# A minibinder interface with an SRPBCC family protein

The target was an SRPBCC family protein from Actinomycetota.

Target sequence: MDVEASMQAPCTPDRLFGFVDELTDYPSWMPLAHRVVTADPEPDGRPVWEVELRARLGPFARSKRLRMVRTLHEPDGSSGGRVRYERAERDGRSHSPWVLDAVVVADDGGSRLDMALHYGGALWTGGVMEKVLADQIVAGRERLLELVR

Starting binder sequence: DEEAEERALEAFVRALESREGLPAASRVAERFMRGSSPETAERFARRVALFGFLYGEPNDDSTGEEVPQ

Computed backbone of the complex, before any changes:
């Protein structure tokens, strides 16, 4: 399943890219990303983060932990850049794929962020997962615009 | 009404925590949504979807227990 979102921002591309270039910055604007901490890098030097996703439903709260590796990192200075994070667990089990892509470009006097999330998990109802991610994208977009204004 | 929606939310979470898990929770959600206005069904779906996502991935059932808090 794939979810895509785009936003324009009235800031330079390098400033916008700074909000997506490391996962430790995501909790400041992405509500689903409750906590992100650095972890030991992969043997090849690629950086790794432990991500805690958290949600509440009335009095109930639950968390899910993901180990994410930055698998593509192509900063482009004043022109923005591209980054990709992929789930890679070390527990020897098979896990649903998570791939987060972010591209920042210059756009009409400001910048544009294009985000894509791919996950390969099973759906329990048609369309429910898209609604989850759409709500998170809307909340994240609005918060990010406040931070860059 | 709001009390019926809150009872359905509680039933959804209890079903997720049951031995059957997500299949049981899906039936609770579908039953409530089919008996509701389109607006109420949409609101309910948005409220429960993320929570079901965090519990309900079959491949994640094989991971160790997540840390509480």
């Amino acid at each position: 399943m794939d979810v895509e979102a785009s936003m324009q921002a009235p800031c330079t591309p390098d400033r916008l890219f700074g909000f997506v270039d490391e996962l430790t910055d995501y909790p400041s604007w992405m509500p689903l990303a409750h906590r992100v901490v650095t972890a030991d890098p992969e043997p090849d030097g690629r950086p790794v983060w432990e991500v805690e996703l958290r949600a509440r439903l009335g009095p109930f709260a639950r968390s899910k932990r993901l180990r994410m590796v930055r698998t593509l990192h192509e900063p482009d200075g004043s022109s923005g850049g591209r980054v990709r994070y992929e789930r890679a667990e070390r527990d020897g089990r098979s896990h649903s794929p998570w791939v987060l892509d972010a591209v920042v470009v210059a756009d009409d006097g400001g910048s544009r962020l294009d985000m894509a999330l791919h996950y390969g998990g099973a759906l329990w109802t048609g369309g429910v997962m898209e609604k989850v991610l759409a709500d998170q994208i809307v909340a994240g977009r609005e918060r990010l615009l406040e931070l860059v204004r | 009404d709001e009390e019926a929606e809150e009872r359905a939310l509680e039933a959804f979470v209890r079903a997720l925590e049951s031995r059957e898990g997500l299949p049981a929770a899906s039936r609770v959600a579908e039953r409530f949504m089919r008996g509701s206005s389109p607006e109420t069904a949409e609101r309910f779906a948005r409220r429960v979807a993320l929570f079901g996502f965090l519990y309900g991935e079959p491949n994640d059932d094989s991971t160790g227990e997540e840390v509480p808090q």

All structures and effects on binding were predicted by computation, and none was measured experimentally.

## Around target Phe60

Trial 1 made E66R in the binder's strand, where Glu66 only grazed target Arg62. The substitution was predicted to boost binding, and this variant became the incumbent, the design on which trials were built until it was bettered. Arg66 lay against target Pro59 and Phe60, suggesting that its long side chain covered this nonpolar patch. Binder Asn59 also gained contacts with target Arg93 and Ser94.

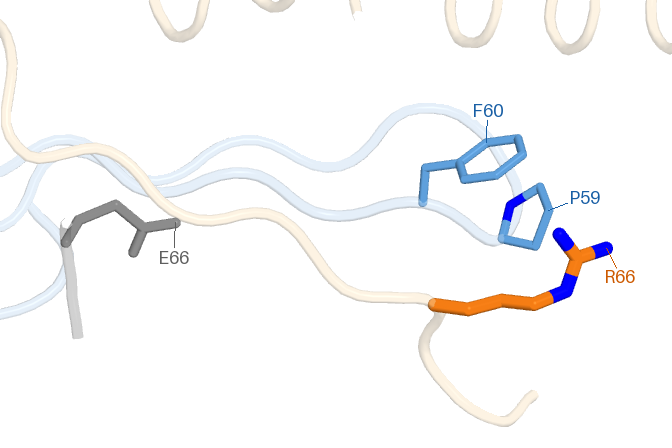
E66R near target Pro59 and Phe60, with the old binder overlaid on the new pose (old side chain gray, new one orange, target residues blue). Throughout, dashed lines are the polar contacts of just the one model drawn; only those that persist from model to model count as bonds in the text.

Trial 2 introduced F51Q in helix 3, where Phe51 touched target Arg56, Leu57, Phe60, Ala61 and Arg62. Computed binding went up sharply, making E66R/F51Q the incumbent. Gln51 stayed against Leu57 and Phe60 and added a hydrogen bond to the backbone of target Ala55. Its amide probably satisfied a polar group that a phenyl ring could only cover.

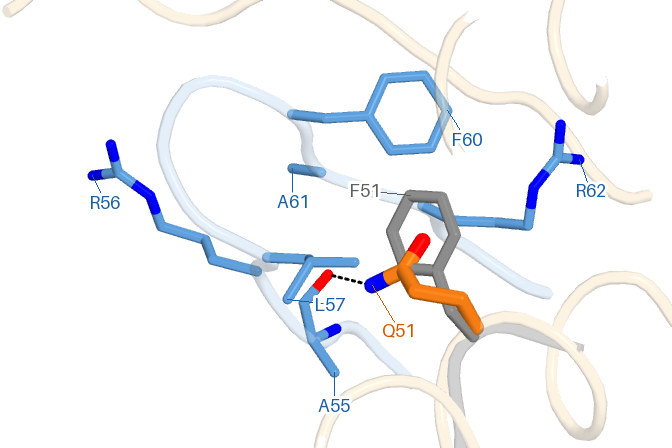
F51Q among target Ala55 to Leu57 and Phe60 to Arg62.

## Glutamates of the binder's helix 1, loop and strand

In trial 3, E10V replaced a helix 1 glutamate that had no lasting contact with the target. The variant was expected to be a much weaker binder and was dropped. It could not be placed reliably on the target, so contacts offered no explanation, although valine's low helix propensity may have mattered.

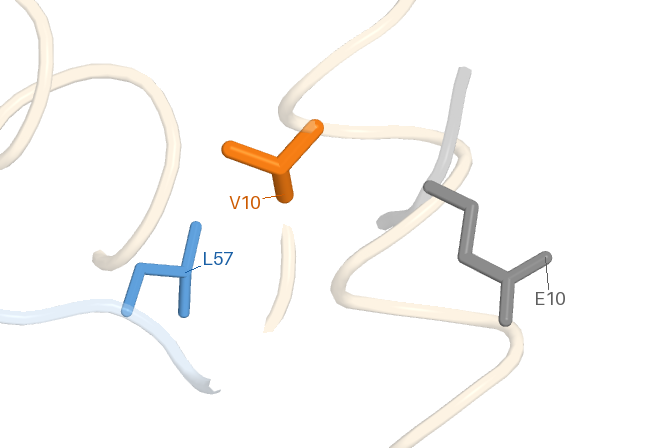
E10V near target Leu57, with the variant overlaid on the earlier design's pose.

Trial 4 tested E57A in the binder's loop, where Glu57 formed hydrogen bonds with target Ser96 and the backbone of target Ala122. This was predicted to diminish binding greatly, and the incumbent stood. Ala57 merely brushed Ser96. A new hydrogen bond from binder Asp60 to that serine apparently could not make up for the missing carboxylate.

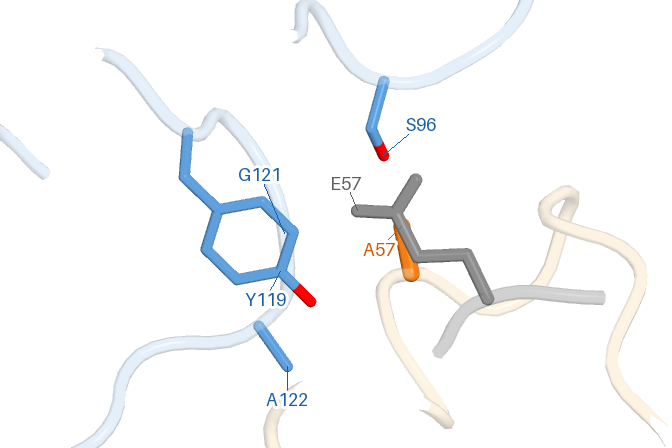
E57A with target Ser96, Tyr119, Gly121 and Ala122.

The strand substitution E65L followed in trial 5. Binder Glu65 had formed a salt bridge with target Arg54 and a main-chain hydrogen bond with target Ala61. Computed binding went down steeply, so glutamate was kept. No dependable bound arrangement emerged, but leucine could not have supplied the charge pairing that plausibly held the strand in place.

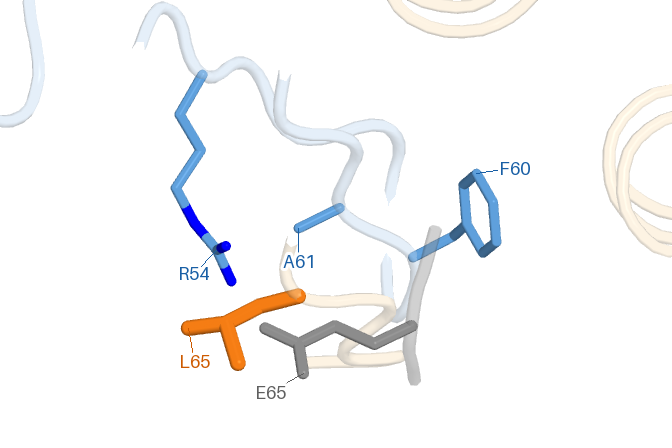
E65L near target Arg54, Phe60 and Ala61, with the variant overlaid on the earlier design's pose.

## Around target Arg62

Trial 6 made Y55N in helix 3, where Tyr55 rested against target Arg62. It was predicted to be harmful and was not retained. Asn55 still reached the arginine but probably offered it less surface. Binder Glu17 traded its contact with target Phe60 for a salt bridge to Arg62.

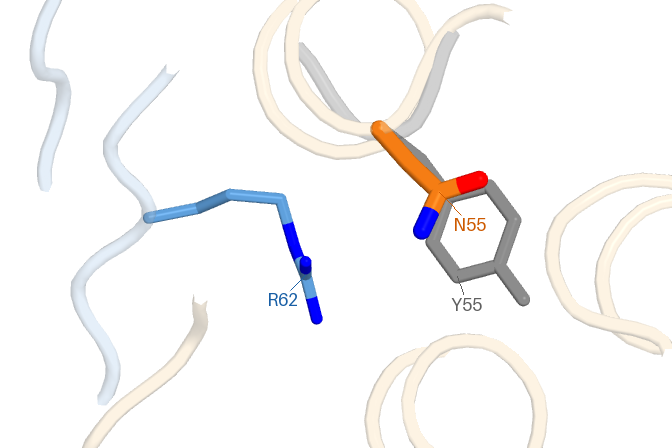
Y55N beside target Arg62.

In trial 7, G64L added a side chain to a strand position that had only skimmed target Phe60, Ala61 and Arg62. The variant was expected to be a weaker binder than the incumbent. Leu64 pressed against Phe60 and Arg62, while binder Glu17 and Gln51 lost Phe60, so the new packing may have come at the expense of the old.

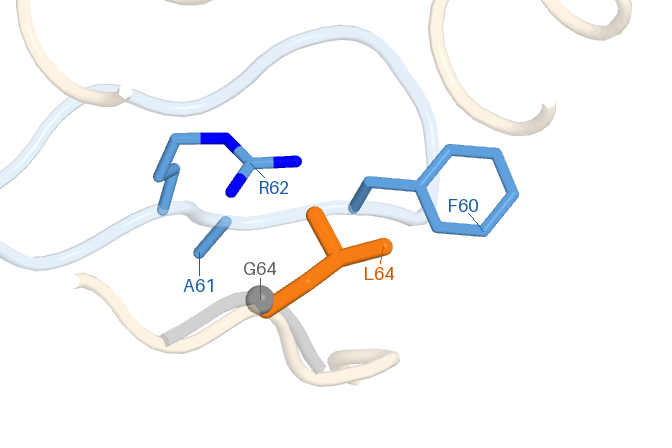
G64L with target Phe60, Ala61 and Arg62.

Trial 8, Y55W, enlarged the binder ring that lay on target Arg62. Computed binding went down, and tyrosine stayed. Trp55 kept the arginine contact and nothing was lost elsewhere, leaving the decline unexplained by the contacts.

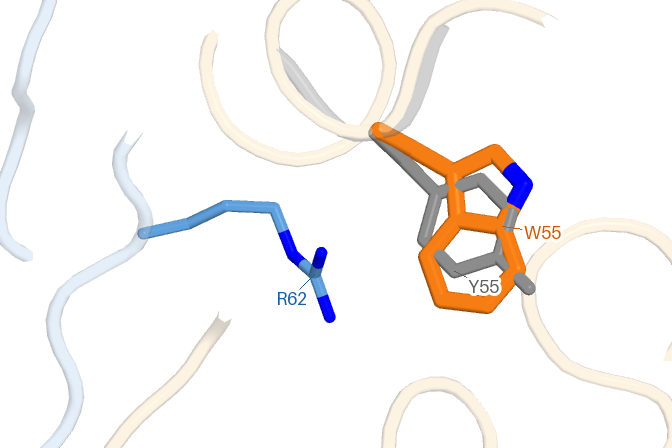
Y55W beside target Arg62.

With Y55F, trial 9 removed only the hydroxyl from the same tyrosine next to target Arg62. This was predicted to diminish binding and was set aside. Phe55 still met Arg62, but binder Glu17 and Gln51 parted from target Phe60. Tyrosine's combination of shape and polarity may have mattered: it had hydrogen-bonded to Arg62 in the starting design, though not in the incumbent.

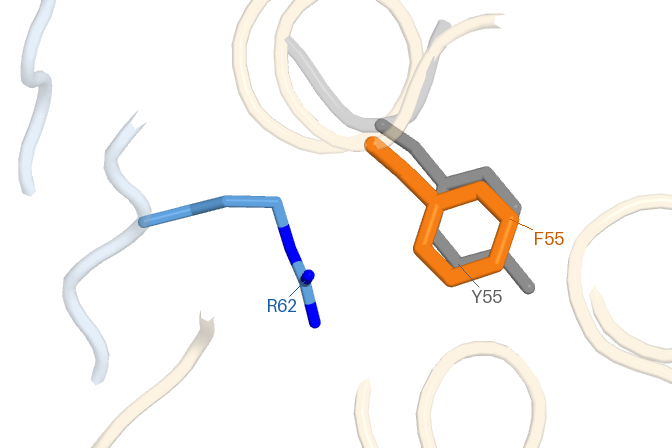
Y55F beside target Arg62.

## The target loop from Gly121 to Trp124

Trial 10, E57Y, put an aromatic ring in place of the glutamate linking target Ser96 and Ala122. It was predicted to be very harmful relative to the incumbent. Tyr57 leaned on Ala122 and made a main-chain hydrogen bond with it, but the Ser96 bond disappeared. Binder Asn59 also lost target Arg93 and Ser94, suggesting that the ring unsettled the binder's loop.

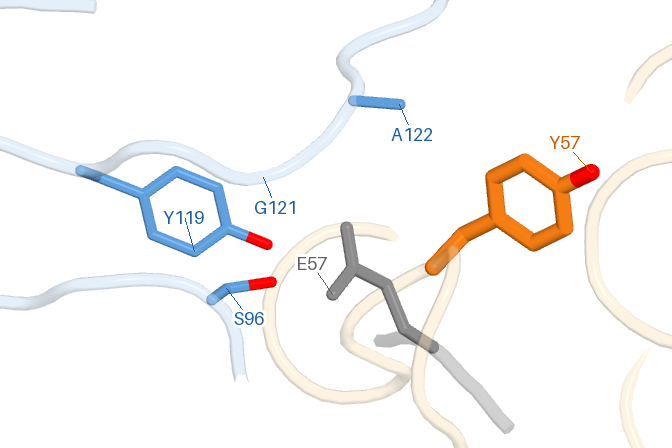
E57Y with target Ser96, Tyr119, Gly121 and Ala122.

In trial 11, E57R reversed the charge of that link between target Ser96 and Ala122. Computed binding went far down, and Glu57 was kept. Arg57 found no stable partner on the target. Alanine, tyrosine and arginine had each forfeited this position's bond to Ser96, which pointed to a need for an acceptor with glutamate's reach.

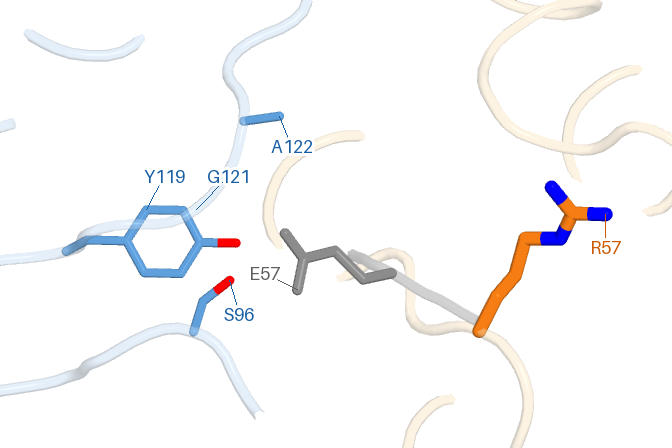
E57R with target Ser96, Tyr119, Gly121 and Ala122.

Trial 12 made L22S in helix 2, where Leu22 sat against target Trp124. A much weaker binder was expected, and the incumbent was unchanged. Ser22 had only a glancing contact with target Leu123 and was probably too small and polar to cover the tryptophan's ring.

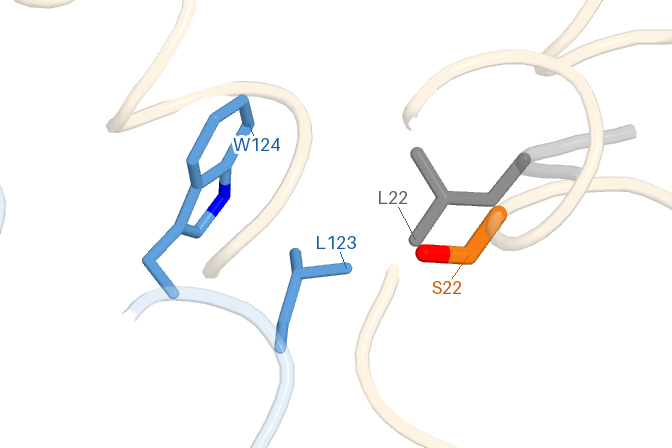
L22S near target Leu123 and Trp124.

## Binder helices 1 and 3

R47I, in trial 13, replaced a helix 3 arginine in marginal contact with target Leu57. It was predicted to diminish binding strongly and was discarded. Ile47 settled against Leu57, but binder Val13 lost that same partner and binder Glu17 lost target Phe60. The branched side chain may have disturbed the seating of helix 1.

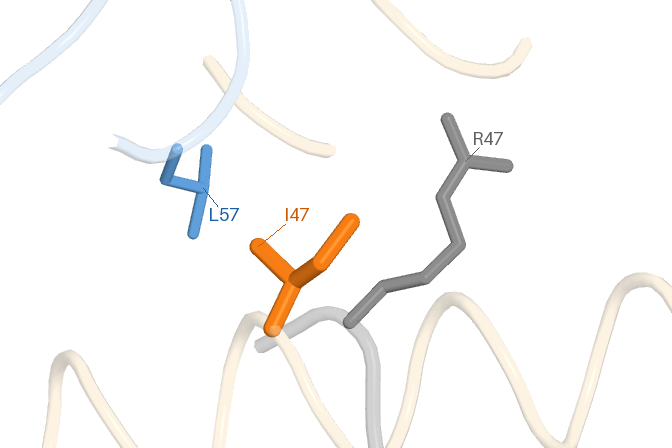
R47I beside target Leu57.

Trial 14 introduced E17W in helix 1, where Glu17 lay along target Phe60. Computed binding went down markedly from the incumbent. Trp17 also touched Phe60, but binder Gln51 no longer did, and binder Val13 left target Leu57. The bulky indole may have crowded this patch.

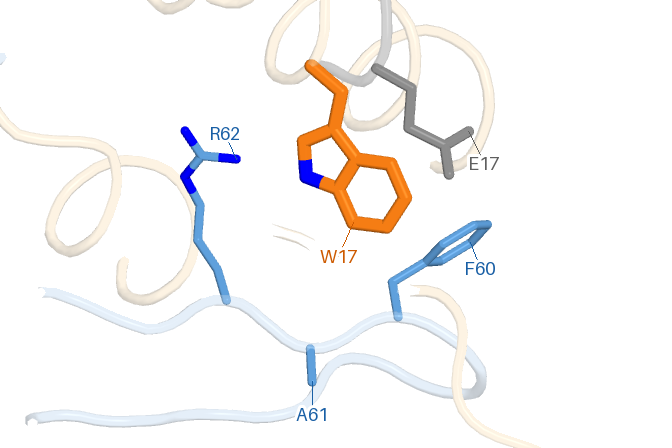
E17W with target Phe60, Ala61 and Arg62.

Trial 15, E17F, tried a smaller ring at the same contact with target Phe60. It was predicted to be harmful, though less so than tryptophan, and glutamate remained. Phe17 met Phe60 without displacing binder Gln51, perhaps explaining the smaller penalty, but Val13 again lost target Leu57. Both aromatic variants removed a close approach between the like charges of binder Arg46 and target Lys131, without net benefit.

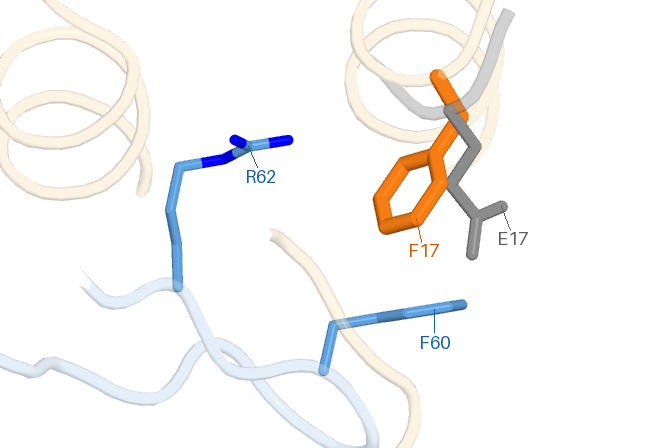
E17F with target Phe60 and Arg62.

In trial 16, V48F enlarged a helix 3 residue that nestled against target Trp124. The variant was expected to be a far weaker binder and was not carried forward. Phe48 made no persistent target contact, and binder Ala29 lost Trp124 as well. The ring was probably too large for the space beside the tryptophan.

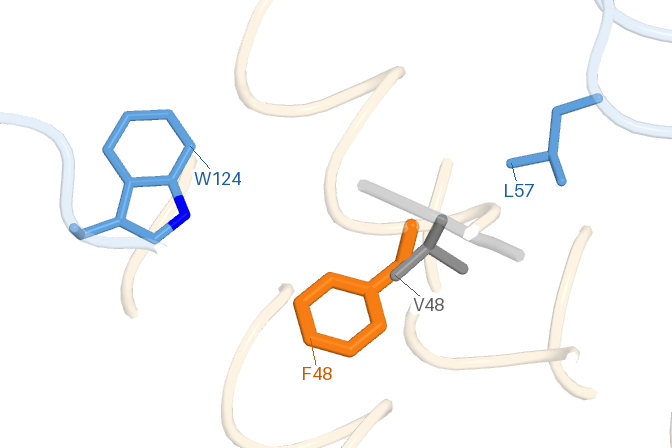
V48F with target Leu57 and Trp124.

Trial 17 tested Q51L at the glutamine that hydrogen-bonded to the backbone of target Ala55 and touched target Leu57 and Phe60. Computed binding went down heavily, so the incumbent held. Leu51 contacted target Leu57, Ala61 and Arg62 but, like the original phenylalanine, had no side-chain group for hydrogen bonding. This supported the inference that glutamine's advantage lay in its amide.

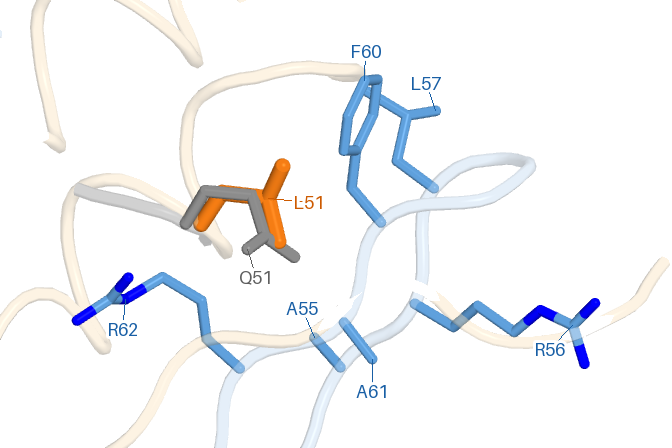
Q51L among target Ala55 to Leu57 and Phe60 to Arg62.

## The interface as a whole

The best design was E66R/F51Q. Its interface was modelled with confidence, and it was expected to be a much stronger binder than the starting design.

Final binder sequence: DEEAEERALEAFVRALESREGLPAASRVAERFMRGSSPETAERFARRVALQGFLYGEPNDDSTGERVPQ

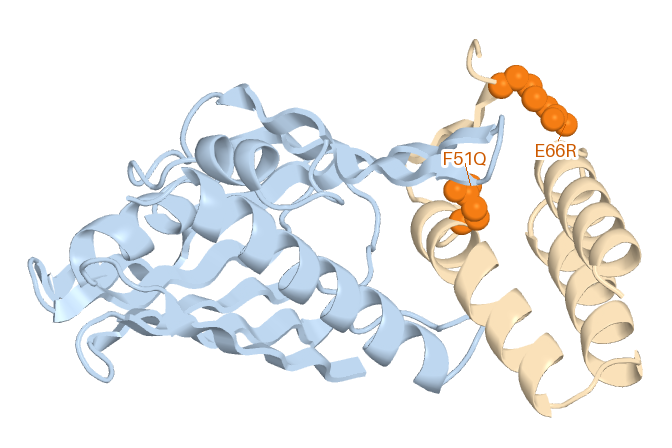
The whole final complex, with the target pale blue, the binder pale orange and the E66R/F51Q side chains as orange spheres.

The predictions favored closely fitted nonpolar side chains around target Trp124, with leucine at binder position 22 and a compact valine at 48. Binder Leu50, Phe53 and Leu54 supplied further hydrophobic packing, and binder Asp60 paired with target Lys64 and Arg87, although these positions were never varied.

Elsewhere on the binder, the predictions favored well-placed polar groups: an amide at 51 for the backbone of target Ala55, and carboxylates at 57 for target Ser96 and Ala122 and at 65 for target Arg54. They also preferred tyrosine at 55 against target Arg62, and arginine over glutamate at 66.

The changes to avoid were removing those polar groups, shrinking binder Leu22, enlarging binder Val48, and adding hydrophobic residues at binder positions 10, 17, 47 or 64. Around target Leu57 and Phe60, such additions tended to displace existing contacts and lowered computed binding.